Reshaping a minibinder against O-acetylhomoserine sulfhydrylase

The starting design is a helical minibinder of 67 residues that lays its second helix against O-acetylhomoserine sulfhydrylase. The structures and binding effects described here may be plausible, but all are computed and none is measured.

The target sequence: MGTEATNTDEWRNPLAPARREILDRTRTIAMVGASPNPARASNFVATYLLSSTRYDVYFVNPFATEIFGRPVYKTLADLPVVPDLVDVFRKPADLPAVLDETLALGGVQTWWLQFGLWDAELARTAETAGVDVVMDLCVKVEHARFHGGLHLAGFDTGVISSRRRTA

The starting binder: MTRQEEIVMLLKKVIKKFRKREKVFQSMELLQMLRTEVYETGLGTDEILSLIKEAFDLYKEIINEEN

The binder's Met28, Leu31, Gln32, Arg35, Phe56 and Tyr59 gather around target Phe115. Salt bridges join binder Glu29, Arg35 and Glu40 to target Lys140, Asp136 and Arg145, respectively, and the binder's tail reaches target Arg40. Each design below is compared with the parent sequence, meaning the best one so far.

The first design combines Glu29Gln, Glu40Lys and Glu66Ala, and it is predicted to bind far more loosely than the parent sequence. No reliable pose emerges, so the explanation rests on the old contacts. The replacements remove the charge facing target Lys140, put a positive charge opposite target Arg145 and trim the side chain beside target Arg40. Any of these could contribute.

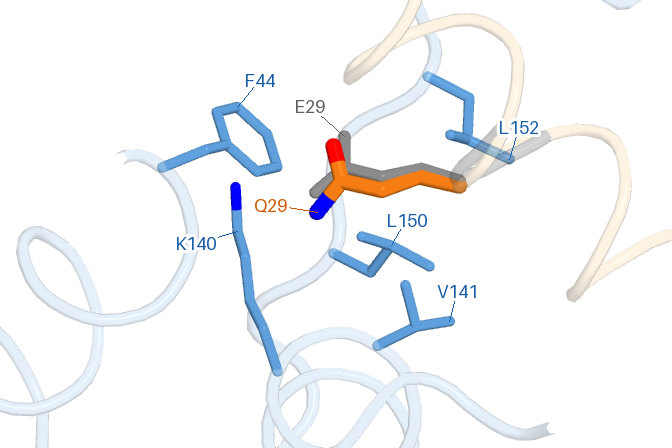
Glu29Gln laid onto the earlier pose near target Phe44, Lys140 and Val141, with the old side chain gray, the new one orange and target residues blue. The close-ups each come from a single predicted structure, whose polar contacts are dashed; a bond that most other predictions lack is treated as absent in the text.

With Asn67Asp, predicted binding stays about level. The binder's last residue gives up its hydrogen bond to target Arg40, as does the backbone of neighboring Glu66. Those bonds seem to be worth little, and the parent sequence stays.

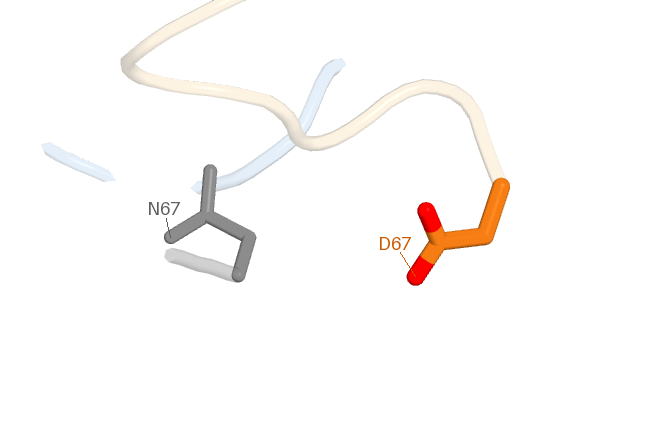
Asn67Asp, with the old binder laid onto the new pose and no target residue near enough to draw.

The design with Glu6Ser and Arg35Lys is one to drop, with weaker modelled binding. Binder Glu6 only grazes the target, but Arg35 rests on target Phe115 and holds Asp136 by both a salt bridge and a hydrogen bond to its backbone. Lysine keeps just the salt bridge, and the binder shifts. Arginine's broad, flat end probably offers more than charge, though the replacements are not tested separately.

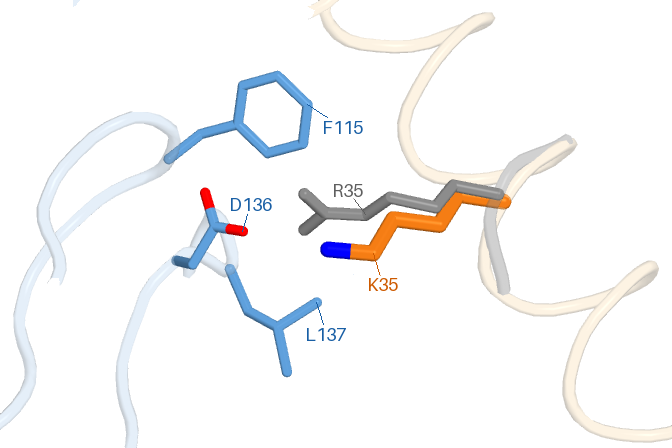
Arg35Lys beside target Phe115, Asp136 and Leu137.

Next come Glu6Ala, Ser27Met and Gln32Tyr, and the result is computed to be a far looser binder. Binder positions 6 and 27 are marginal in the parent sequence, whereas Gln32 nestles among target Phe115, Leu137, Cys138 and Val141, hydrogen bonding to the Cys138 backbone and to Glu142. A bulky tyrosine may not fit there, but there is no dependable pose to confirm it.

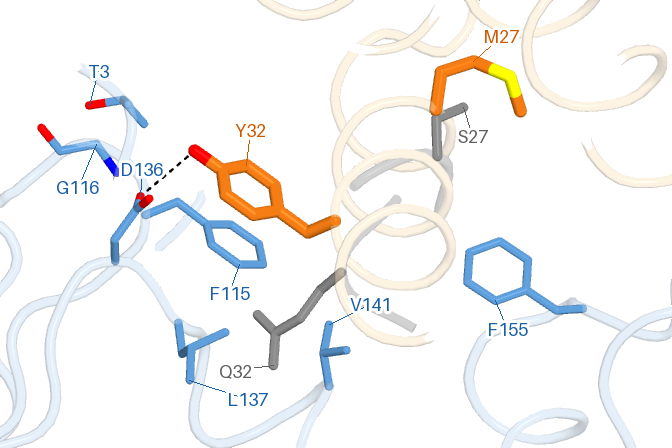
Gln32Tyr and Ser27Met with target residues including Phe115, Leu137, Val141 and Phe155.

With Phe25Asn and Gln26Glu, predicted binding moves upward. The binder's phenylalanine lies across target Ala39, Arg40, Ala41 and Phe44. Asparagine still touches the last two and adds hydrogen bonds to the backbones of Ala39 and Ala41, which suggests that this patch suits a small polar group. Binder Glu26 also settles against target Phe44 and Phe155. Both replacements are carried forward.

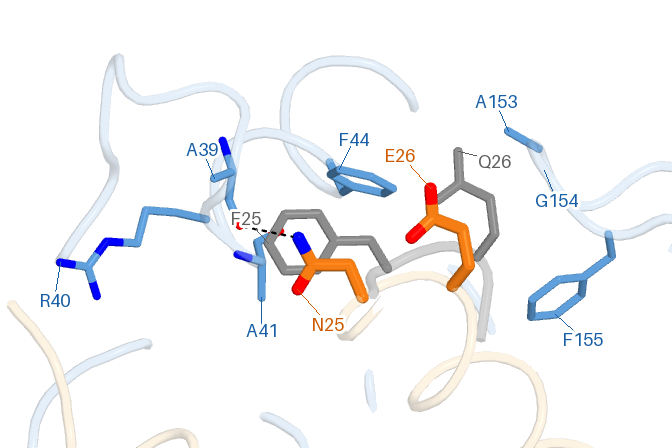
Phe25Asn and Gln26Glu near target Ala39, Ala41, Phe44 and Phe155.

The Glu29Asn design is discarded, as it is expected to bind far worse. Binder Glu29 leans on target Lys140 and Val141 and pairs with the lysine's charge. Asparagine is shorter and neutral, and no convincing pose is found for it. This lone replacement shows that the position matters, presumably through charge, reach or both.

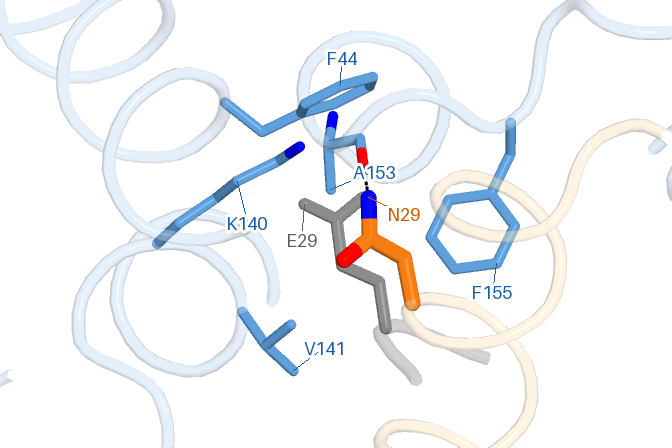
Glu29Asn among target Phe44, Lys140, Val141 and Phe155.

Arg3Lys and Asn67Gln are evaluated together, giving a looser predicted binder. Binder Arg3 sits near the like charge of target Arg163, while lysine just brushes target Ala153. Neither amide at position 67 holds a lasting contact. The binder moves, but these contacts do not explain the loss.

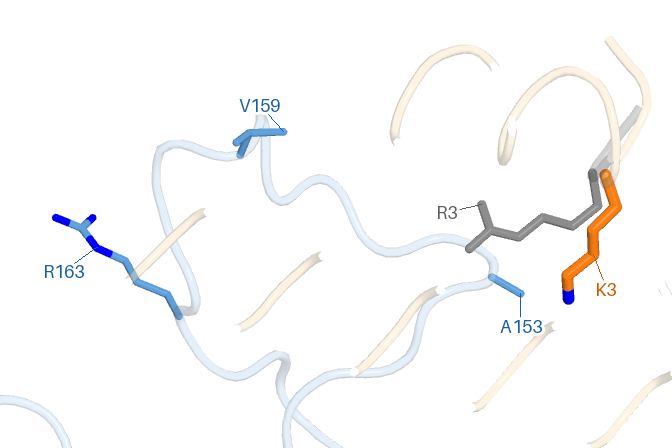
Arg3Lys near target Ala153, Val159 and Arg163.

For Leu10Gln, Tyr39Glu and Ser50Ala, the direction of computed binding is upward. Binder Leu10 skims target Thr157 and Val159, but none of the new residues, one on each helix, steadily touches the target. The pose changes, so the benefit may be indirect, and no single replacement can claim it. All three join the parent sequence.

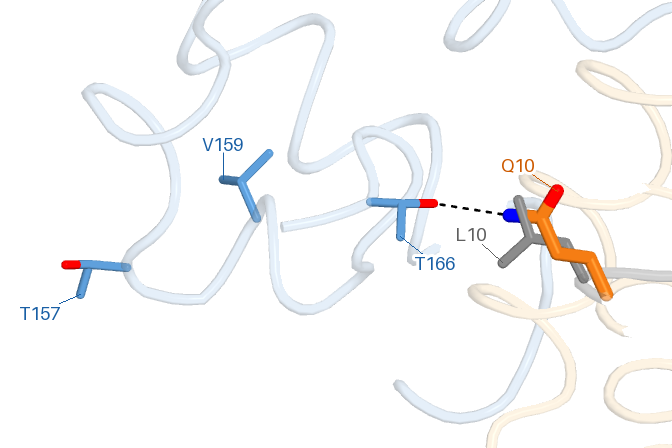
Leu10Gln near target Thr157, Val159 and Thr166.

The design with Asn25Ser, Met28Gln and Glu66Gly is set aside for weaker predicted binding. Serine still hydrogen bonds to the target backbone, so suspicion falls more on the others. Glutamine keeps methionine's contact with target Phe115 but loses Cys138, and glycine gives up every link to target Arg40, including a salt bridge. The shifted binder gains contacts with target Pro92, Gly116 and Leu117, apparently too little to compensate.

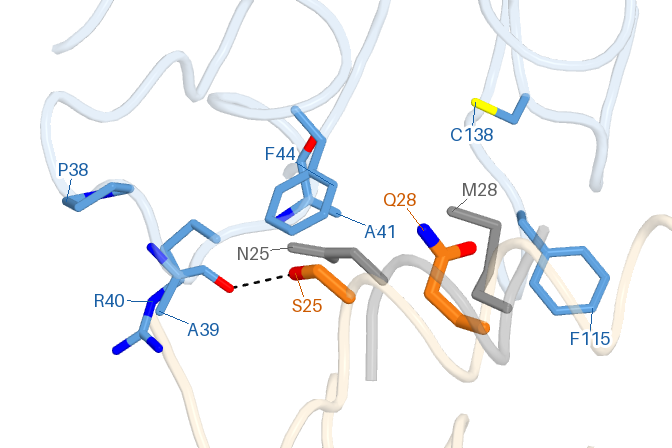
Asn25Ser and Met28Gln with target Ala39, Ala41, Phe44, Phe115 and Cys138.

Asn25Phe restores the starting residue, and the resulting binder is modelled as looser than the parent sequence. The ring again covers target Ala39, Arg40, Ala41 and Phe44, but the hydrogen bond to the Ala39 backbone disappears, along with binder Glu66's salt bridge to Arg40. This isolates asparagine's advantage over phenylalanine and suggests that polar bonds count for more here than broad coverage.

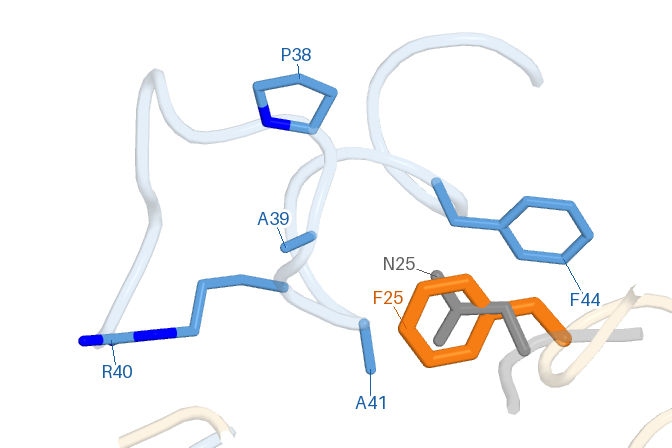
Asn25Phe against target Ala39, Arg40, Ala41 and Phe44.

Phe56His sends predicted binding upward. On the binder's third helix, histidine keeps a ring against target Phe115 and Asp136 and adds a hydrogen bond to the aspartate, which phenylalanine cannot make. As the pose adjusts, binder Tyr59 and Lys60 meet target Gly116, and binder Thr36 meets target Arg145. The new bond and the new seating may both help, and His56 is kept.

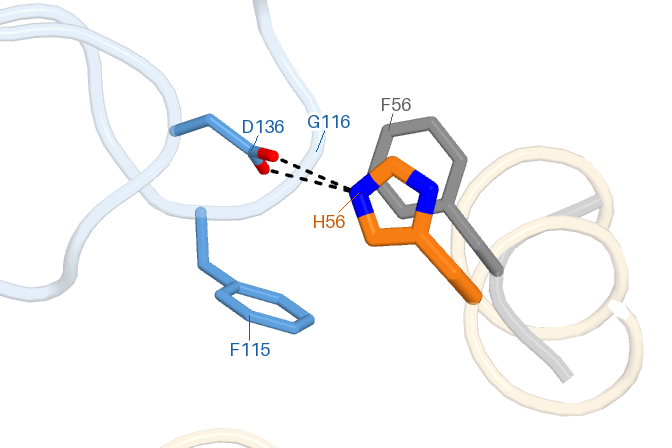
Phe56His beside target Phe115, Gly116 and Asp136.

The design with Gln32Gly, Glu37Leu and His56Arg is dropped, with far worse computed binding. Glycine vacates the niche that glutamine fills and loses the hydrogen bond to target Cys138. Arginine forms a salt bridge with target Asp136 but leaves Phe115, as do binder Leu31 and Arg35 in the shifted pose. Leucine gains target Leu150 and Phe155, which seemingly cannot make up for a disrupted center.

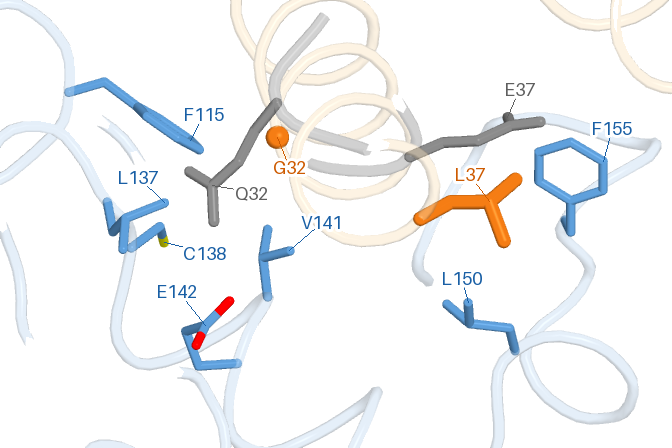
Gln32Gly and Glu37Leu with target Phe115, Cys138, Val141, Leu150 and Phe155.

Arg3Lys returns with Glu6Arg, and this binder is predicted to be about as tight as the parent sequence. Binder position 3 loses target Val159, Met33 loses target Leu150, and position 6 has no stable contact either way. Lysine at position 3 is thus not always costly, but neither replacement is kept.

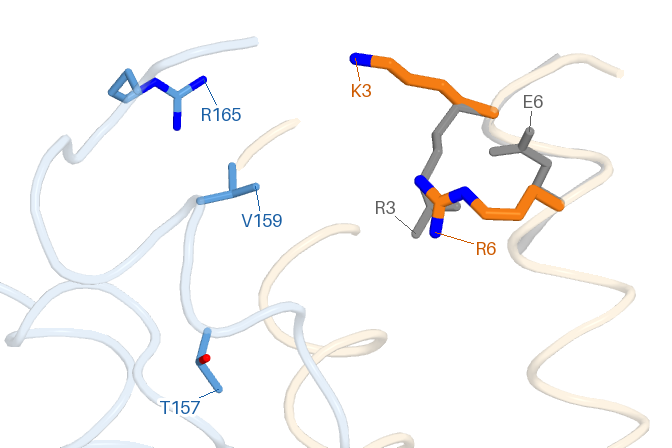
Arg3Lys and Glu6Arg near target Thr157, Val159 and Arg165.

Asn67Ser leaves expected binding about where it is. Both side chains only graze target Arg40 and Lys91, which fits a chain end that contributes little. The parent sequence stands.

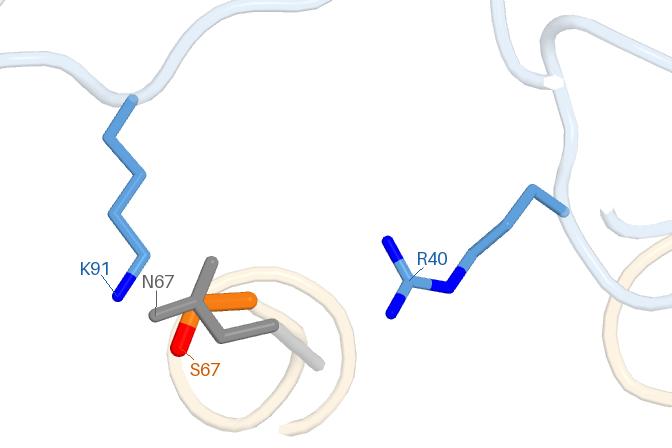
Asn67Ser beside target Arg40 and Lys91.

The Thr36Asn design brings no clear gain or loss in modelled binding and is not adopted. Threonine on the second helix rests against target Arg145, while asparagine instead hydrogen bonds to target Glu142. It looks like an even trade.

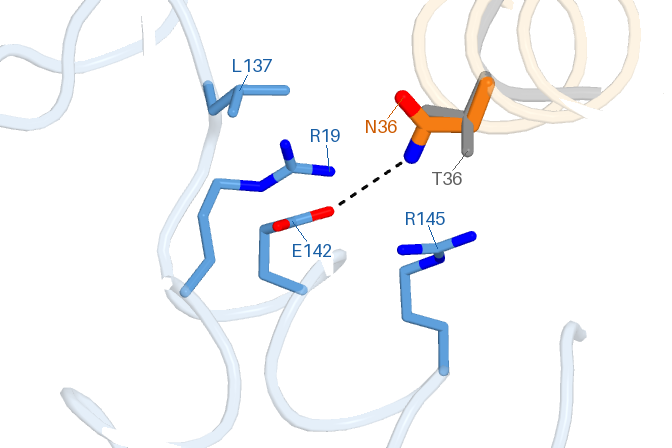
Thr36Asn near target Leu137, Glu142 and Arg145.

Gln10Leu is paired with Met33Ala, and the result is predicted to bind about as tightly as the parent sequence. Leucine picks up target Asp156, while alanine gives up methionine's hold on target Leu150 and Phe155. Either these contacts matter little or the changes cancel, and neither is carried forward.

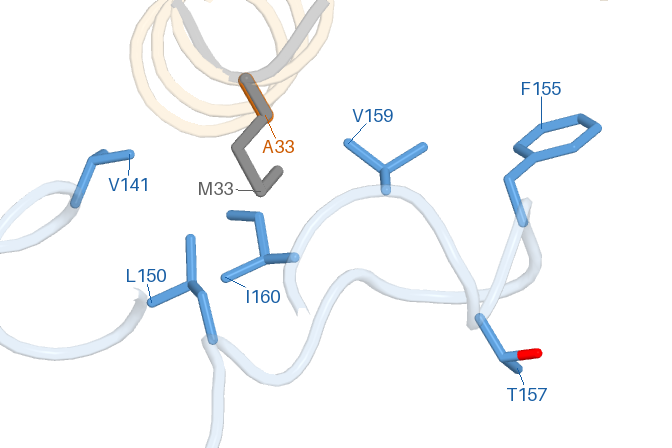
Met33Ala with target Leu150, Phe155, Val159 and Ile160.

The best design overall carries Leu10Gln, Phe25Asn, Gln26Glu, Tyr39Glu, Ser50Ala and Phe56His. It is predicted to bind far better than the start, with a confidently modelled interface.

Its sequence: MTRQEEIVMQLKKVIKKFRKREKVNESMELLQMLRTEVEETGLGTDEILALIKEAHDLYKEIINEEN

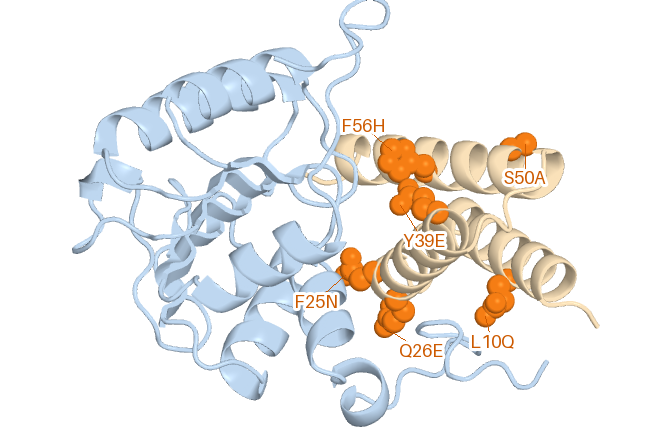
The whole final complex, with the target pale blue, the binder pale orange and the side chains that differ from the start as orange spheres.

The predictions favor a binder that surrounds target Phe115 and satisfies the polar groups nearby. Binder Met28, Leu31 and Tyr59 supply nonpolar surface, Gln32 bonds to the backbone of target Cys138, and Arg35 and His56 each combine contact with Phe115 and a hydrogen bond to target Asp136. Single replacements give the firmest guidance: glutamate at position 29 facing target Lys140, asparagine at 25 for the backbone around target Ala39, and histidine at 56. Acidic side chains at 40 and 66, opposite target Arg145 and Arg40, also appear worth keeping, though that evidence comes from combined replacements, as it does for Met28, Gln32 and Arg35.

Binder positions 36 and 67 look more forgiving. What the predictions discourage is removing or reversing the paired charges, putting tyrosine or glycine in place of Gln32, and using phenylalanine at 25 or 56, where a polar side chain can both fit against the target and hydrogen bond to it.